Student: The target is an anti-sigma factor antagonist from the PVC group of bacteria, and the binder is a nanobody.

Target sequence: MKIEVRNESGVAIIKPDGRMDFNALSEFTGALNRSIQEGANKILIDFSSLEYMSSAGIRALMEGMKRLEPRHGVMAFCDLHPQIKELFEVVQLNKIFPIYSSEFEALDALMS

Starting nanobody: EVQLVESGGGLVQAGGSLRLSCVASGITLDDEIMAWYRQPPGNERDWVATIYEDLTIYADSVKGRFTVSRDNAKNTLYLQMNSLEPEDTATYYCWDLDSKIWGQGTLVTVSS

Backbone model:
Amino acid sequence: MKIEVRNESGVAIIKPDGRMDFNALSEFTGALNRSIQEGANKILIDFSSLEYMSSAGIRALMEGMKRLEPRHGVMAFCDLHPQIKELFEVVQLNKIFPIYSSEFEALDALMS
Amino acid sequence: EVQLVESGGGLVQAGGSLRLSCVASGITLDDEIMAWYRQPPGNERDWVATIYEDLTIYADSVKGRFTVSRDNAKNTLYLQMNSLEPEDTATYYCWDLDSKIWGQGTLVTVSS
């Protein structure tokens, strides 16, 4: 799995490409944690190229959000594939995380 | 191997309270993402609540009336249901995200 990390208009964008299985999860968690440690308060995770994520991936996202809360940070998502969207809905993560249909819409919302 | 066993259901009058328990075996609940669902007679399962550590979220229909908690020493998830309404009549299930295991359910009947 490859992970693109960039910054755009004060938003840290993390884009995993491939499958987030057990071995790839540590790479993603590392990228997420580094962005938070570097002071990012607005994190967008672009799932447009993510084919699979386990329940351990969900826990990693919730841990990241808990680390952002004291700083009033935001973790948002965009472009969820149907299987990933179903995983979010089973535990109703869409009630915790802002979810957008595109990176453009997400960035527009996060900058306002 | 992994089992979830719900208990505490019963018949209660509207306005009453019940506390449901979900005892787990084969897994340790302390850092699991757990959920409560309910299935009204003749209907599909509806999400009720999700818990991960101290983070809890609730369906709008139960917010303010239901409280999820866990006792890690007893490996048990709880659902405290207050101000019960006839619409809360359902079989209640606990669910674990990692194992994807459901319990057998416990029936709650709220009479008007």

How does the starting design sit?

Tutor: It lies across a mostly helical surface. Binder Ile33, Leu55, Trp95 and Leu97 cover a hydrophobic patch that includes target Ile58, Met62, Val90 and Val91, with the target's charged Arg59, Glu63 and Lys66 alongside. Numbering is sequential along each chain, with no antibody scheme. All structures and outcomes here are model predictions, untested by experiment.

Student: What do p.Thr50Leu and p.Tyr52Gln do in CDR2?

Tutor: This mutant is predicted to bind far more weakly. In the baseline, binder Thr50 hydrogen-bonds to the target's Val91 backbone, while Tyr52 lies against target Arg59 and Met62 and hydrogen-bonds to Glu63. The mutant has no reliable pose, but losing a hydroxyl and an aromatic ring could undo both anchors.

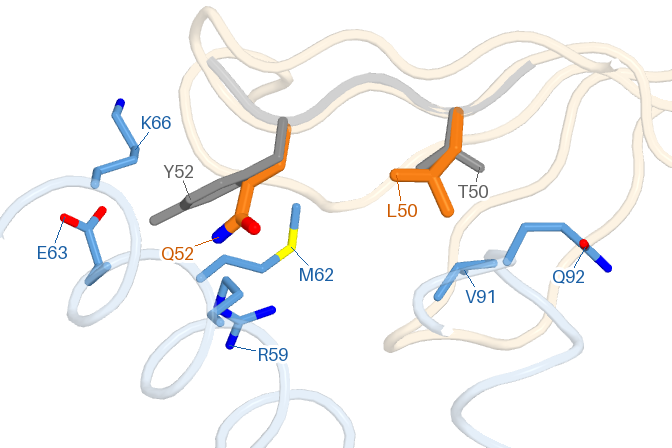
The edits p.Thr50Leu and p.Tyr52Gln are overlaid on the baseline pose, with old side chains gray, new ones orange, and target residues including Met62, Glu63 and Val91 blue. Here and below, any dashes link polar atoms that lie close in one sampled model; the discussion ignores those that don't recur across predictions.

Student: And p.Tyr58Ser in CDR2 with p.Leu97Ile in CDR3?

Tutor: Predicted affinity is about the same, so the baseline stays. Binder position 58 makes no lasting contact either way. Ile97 keeps leucine's contacts with target Ser55 and Val91 but loses Ile58, suggesting that a similar aliphatic side chain is tolerated.

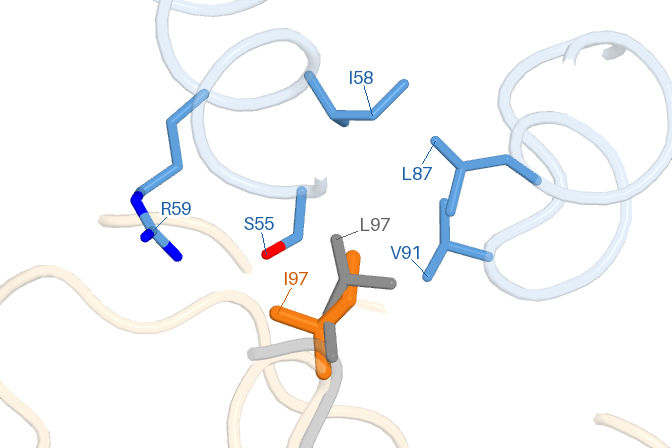
The edit p.Leu97Ile is shown with target Ser55, Ile58, Leu87 and Val91.

Student: What about p.Asp31Asn in CDR1 with p.Ser99Tyr in CDR3?

Tutor: The modelled interaction is essentially unchanged, and neither edit is kept. Binder residue 31 only grazes target Arg59, charged or not, and neither residue at 99 engages the target.

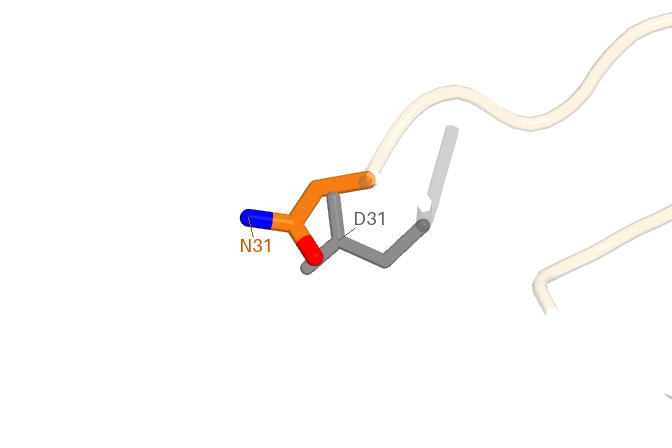
The edit p.Asp31Asn is shown with no target residue close enough to draw.

Student: How does p.Tyr58Phe with p.Leu97Glu fare?

Tutor: The pair is predicted to impair binding. Binder Tyr58 has no stable contact to lose, whereas Leu97 rests against target Ile58 and Val91. Burying a carboxylate there would probably be costly, though the model cannot place this mutant with confidence.

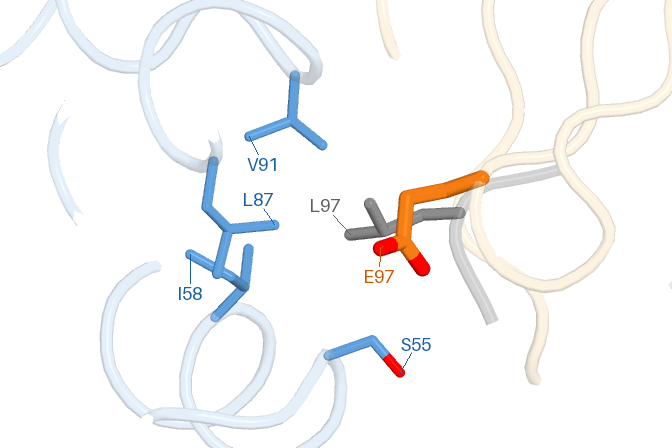
The edit p.Leu97Glu appears beside target Ser55, Ile58, Leu87 and Val91.

Student: What if CDR3 takes p.Leu97Gly and p.Asp98His?

Tutor: Predicted affinity is much lower, and no dependable pose emerges. Glycine has no side chain to replace leucine's packing. Histidine lacks the negative charge of binder Asp98, which pairs with target Arg59 and hydrogen-bonds to Ser55. Either loss could matter.

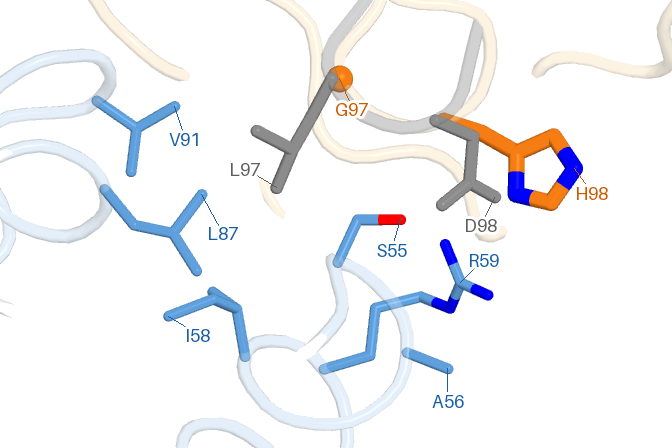
The edits p.Leu97Gly and p.Asp98His are overlaid on the baseline pose near target Ser55, Ile58, Arg59 and Val91.

Student: And p.Thr28Asp with p.Asp30Glu in CDR1?

Tutor: Predicted binding holds level, so the baseline stands. Neither position has a steady partner on the target, before or after.

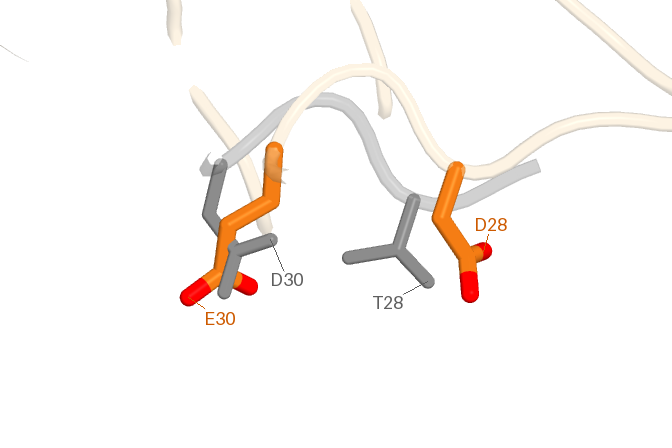
The edits p.Thr28Asp and p.Asp30Glu appear with no target residue in drawing range.

Student: What comes of p.Glu53Lys and p.Tyr58Trp in CDR2?

Tutor: They are predicted to improve binding, and both enter the baseline. Binder Glu53 forms a salt bridge with target Lys66 but also sits near the like-charged Glu63. Lys53 gives up that bridge and lightly touches Glu63, so relief of repulsion is a plausible reason. Binder Trp58, like the tyrosine, has no steady contact, though its contribution cannot be separated. Elsewhere, binder Ile33 loses contact with target Val91.

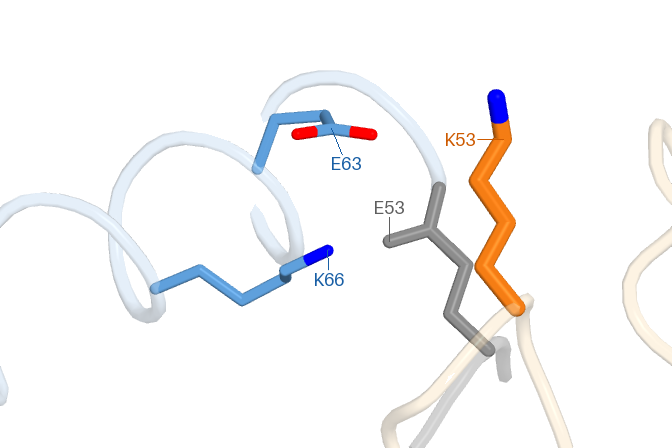
The edit p.Glu53Lys is shown with target Glu63 and Lys66.

Student: How about p.Glu32His in CDR1 with p.Thr50Tyr?

Tutor: The modelled interaction gets weaker. Binder residue 32 loses its faint contact with target Arg59. Tyr50 retains the bond to the target's Val91 backbone and reaches Met62, Leu93 and Ile96, but its neighbours rearrange: binder Tyr37 switches its hydrogen bond from target Val90 to Val91, and binder Trp95 leaves Val90. The larger ring may disturb the fit, despite a new salt bridge from binder Asp46 to target Lys95.

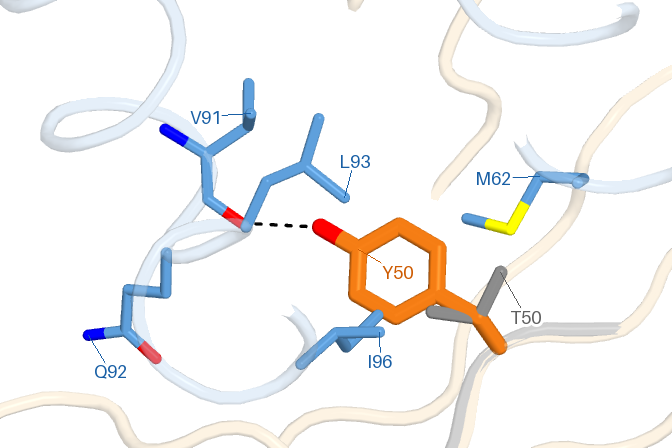
The edit p.Thr50Tyr is shown near target Met62, Val91, Leu93 and Ile96, with the old binder overlaid on the new pose.

Student: And p.Thr50Arg with p.Asp98Thr?

Tutor: By the model, this mutant is far less likely to bind. Its pose is uncertain, but a long, charged arginine probably fits poorly where binder Thr50 meets target Val91. Threonine at 98 also cannot keep the salt bridge to target Arg59.

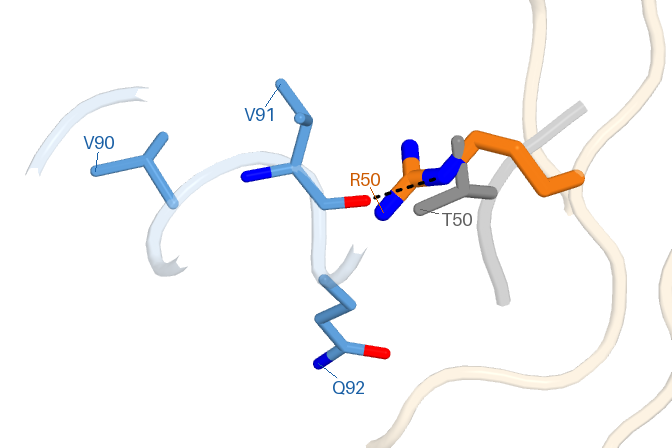
The edit p.Thr50Arg appears beside target Val90, Val91 and Gln92.

Student: What do p.Asp31Glu and, in CDR3, p.Trp95Ser do?

Tutor: Predicted affinity is lower. Binder residue 31 still just brushes target Arg59, while Ser95 loses the tryptophan's packing against target Val90. Uncovering that hydrophobic side chain seems the likelier cause.

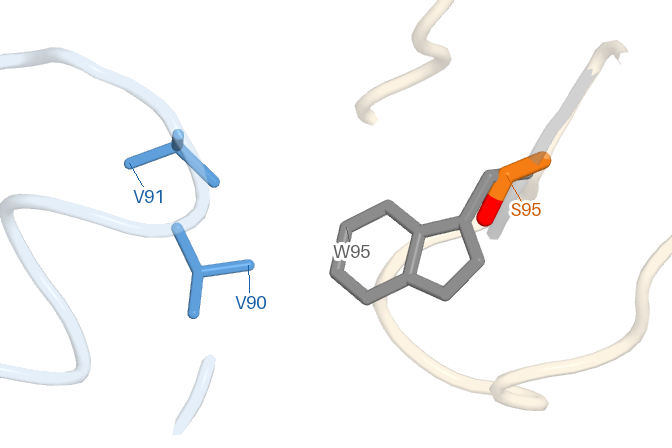
The edit p.Trp95Ser is shown with target Val90 and Val91.

Student: What about p.Thr50Val with p.Leu55Met, both in CDR2?

Tutor: Predicted binding hardly changes, so neither is carried forward. Binder Val50 resembles threonine in shape but lacks its hydroxyl, losing the hydrogen bond and most contact with target Val91. Met55 keeps leucine's contacts with target Met62 and Met65 and adds Lys66. A loss and a gain may be cancelling.

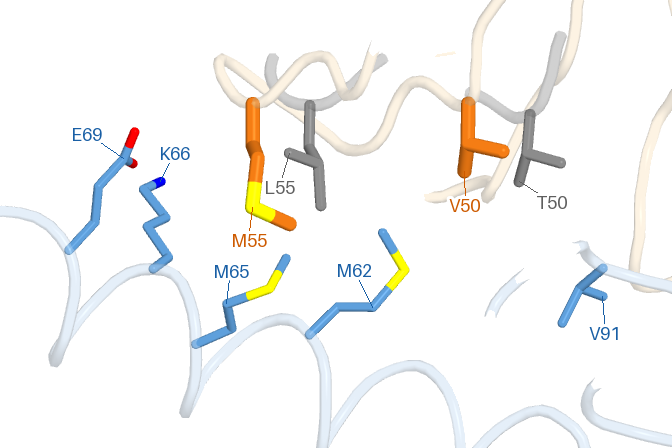
The edits p.Thr50Val and p.Leu55Met appear with target Met62, Met65, Lys66 and Val91.

Student: And p.Leu97Phe alone?

Tutor: It is predicted to bind more weakly. In this baseline, binder Leu97 touches target Ser55, Leu87 and Val91. Phenylalanine adds Ile58 and Val90, and binder Asp31 and Glu32 gain polar contacts with target Arg59. These gains do not explain the result; perhaps the rigid ring fits less comfortably than leucine.

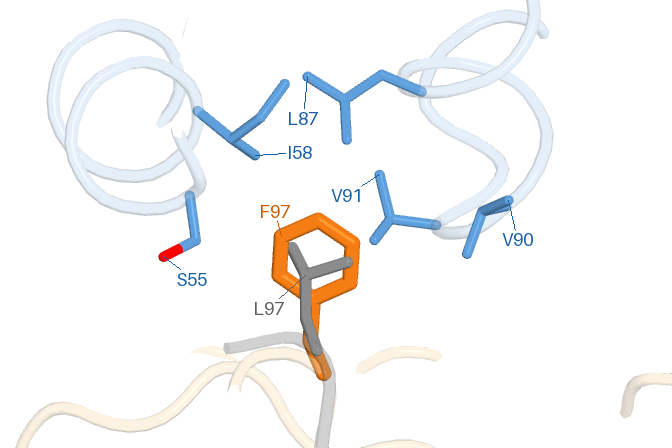
The edit p.Leu97Phe is shown among target Ser55, Ile58, Leu87, Val90 and Val91.

Student: How does p.Leu55Ala with p.Leu97Tyr fare?

Tutor: This pair is predicted to impair binding. The short binder Ala55 reaches target Met62 but no longer Met65. Tyr97 adds target Val90, yet binder Tyr37 loses its hydrogen bond to that residue, and other packing shifts. Both the trimmed side chain and the added bulk could contribute.

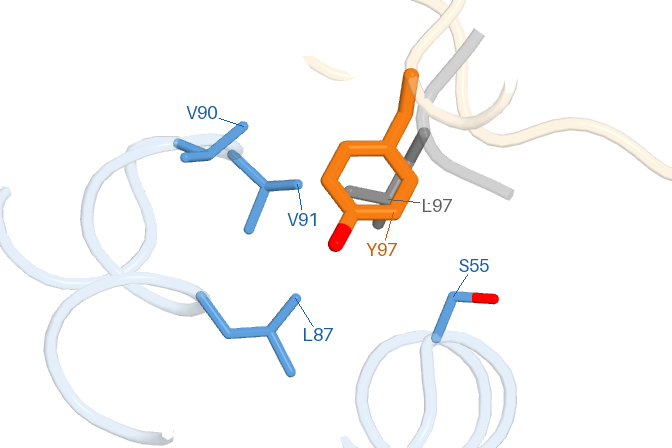
The edit p.Leu97Tyr appears with target Ser55, Leu87, Val90 and Val91.

Student: What happens with p.Asp31Asn and p.Leu55Met?

Tutor: The mutant is predicted to bind more tightly and becomes the baseline. Binder Asn31 only skims target Arg59, as aspartate does, and binder Asp98 loses its salt bridge there. Met55 again adds target Lys66 to Met62 and Met65, so its longer, flexible chain may suit that surface. Neither edit appears alone, so the credit belongs to the pair.

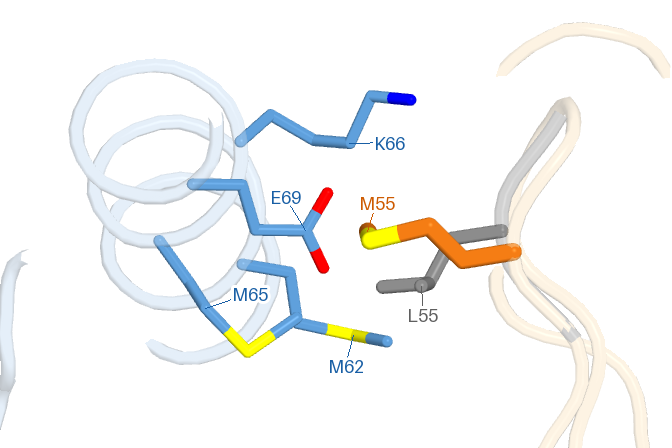
The edit p.Leu55Met is shown with target Met62, Met65, Lys66 and Glu69.

Student: And p.Asp54Glu in CDR2 with p.Leu97Arg?

Tutor: The modelled interaction gets much weaker, with no trustworthy pose. Arginine brings a charge to where binder Leu97 meets target Ile58 and Val91, a likely mismatch. Lengthening binder Asp54 might also upset its salt bridge with target Lys66.

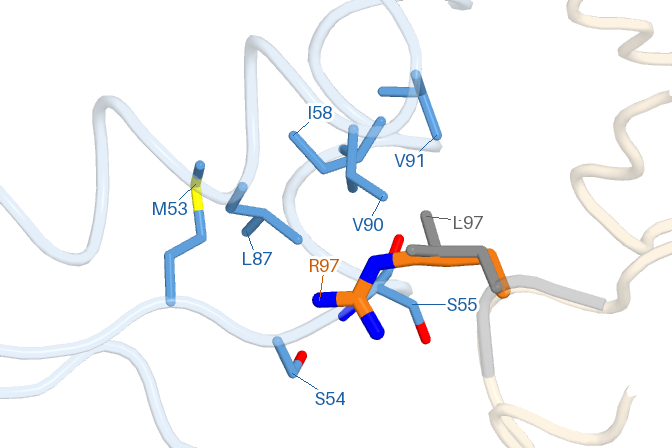
The edit p.Leu97Arg is overlaid on the baseline pose near target Ser55, Ile58, Leu87 and Val91.

Student: What does p.Glu32Leu do?

Tutor: Predicted affinity is higher, and the edit joins the baseline. Binder Glu32 grazes target Arg59, while Leu32 has no lasting contact. Binder Asp98 regains its salt bridge with Arg59, though it loses packing against target Ser55. The benefit looks indirect: removing a competing acid may free the arginine to pair with Asp98.

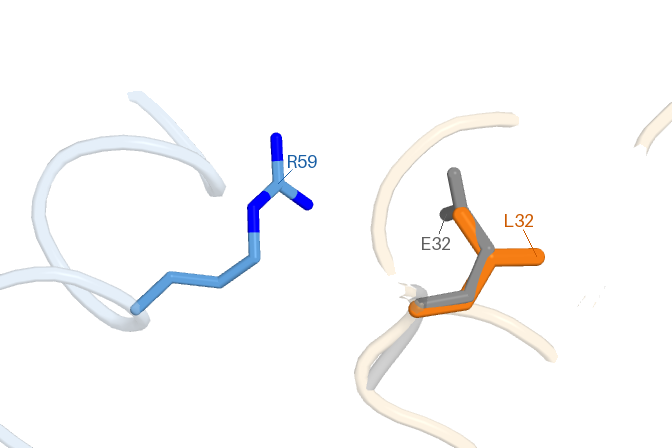
The edit p.Glu32Leu is shown with target Arg59.

Student: How about p.Thr28Asp with p.Trp58Tyr?

Tutor: Predicted affinity stays much the same, and the baseline is retained. Binder residue 28 remains out of steady contact, and either ring at 58 only brushes target Lys95.

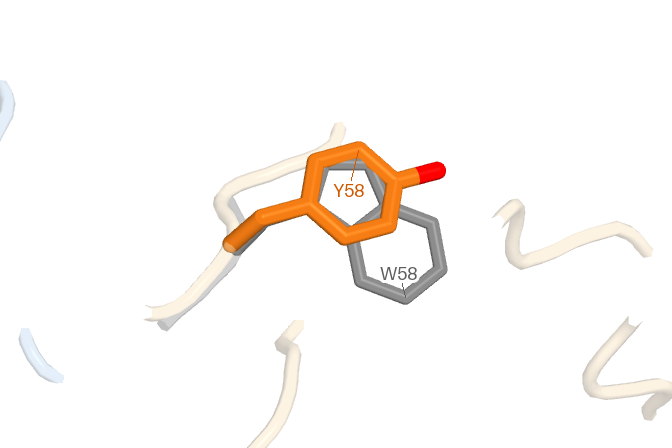
The edit p.Trp58Tyr appears with no target residue near enough to draw.

Student: And p.Leu29Ile in CDR1 with p.Trp58Tyr?

Tutor: By the model, this mutant is about as likely to bind, so neither edit is adopted. Binder residue 29 has no stable contact in either form, and position 58 stays at the fringe of target Lys95.

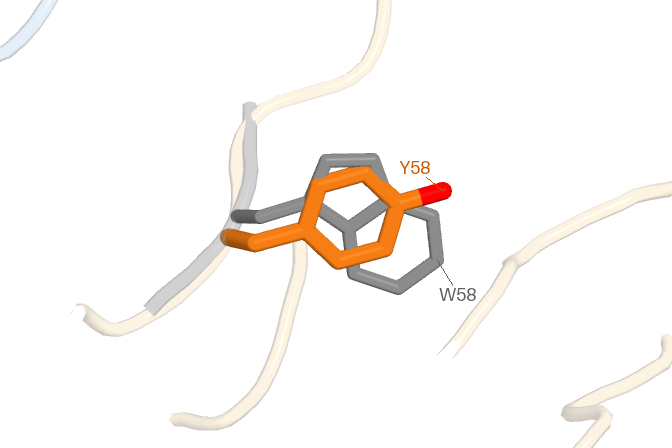
The edit p.Trp58Tyr is shown without target residues, as none lies in drawing range.

Student: Which design is best overall?

Tutor: The one carrying p.Asp31Asn, p.Glu32Leu, p.Glu53Lys, p.Leu55Met and p.Tyr58Trp. It is predicted to bind far more tightly than the start, with moderate confidence in the modelled interface.

Final nanobody: EVQLVESGGGLVQAGGSLRLSCVASGITLDNLIMAWYRQPPGNERDWVATIYKDMTIWADSVKGRFTVSRDNAKNTLYLQMNSLEPEDTATYYCWDLDSKIWGQGTLVTVSS

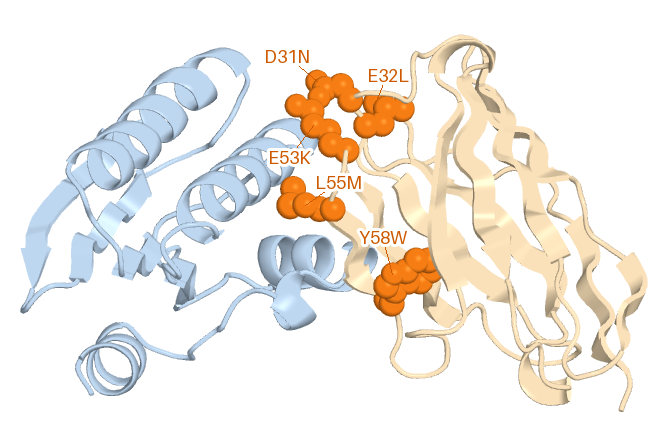
The whole final complex shows the target in pale blue, the binder in pale orange and the side chains that differ from the start as orange spheres.

Student: So what does this target want from a binder?

Tutor: The predictions favor a well-fitted hydrophobic centre: aliphatic leucine or isoleucine at binder 97 against target Val91, binder Trp95 over target Val90, and binder Ile33, Tyr52 and Met55 around target Met62. The hydroxyls of binder Thr50 and framework Tyr37 bond to the target backbone, while binder Trp47 and Ile57 rest against target Lys95.

Around that centre, they favor complementary charges. In the final model, binder Lys53, Asp54 and Asp98 pair with target Glu63, Lys66 and Arg59 respectively, and leucine is preferred to glutamate at binder 32. Binder positions 28 to 30, 58 and 99 seem tolerant of the edits tried.

The predictions argue against charge, aromatic rings or glycine at binder 97, large side chains at 50, shrinking 52, 55 or 95, and removing the acid at 98. Most of those warnings come from paired edits, so the share of each position remains an inference.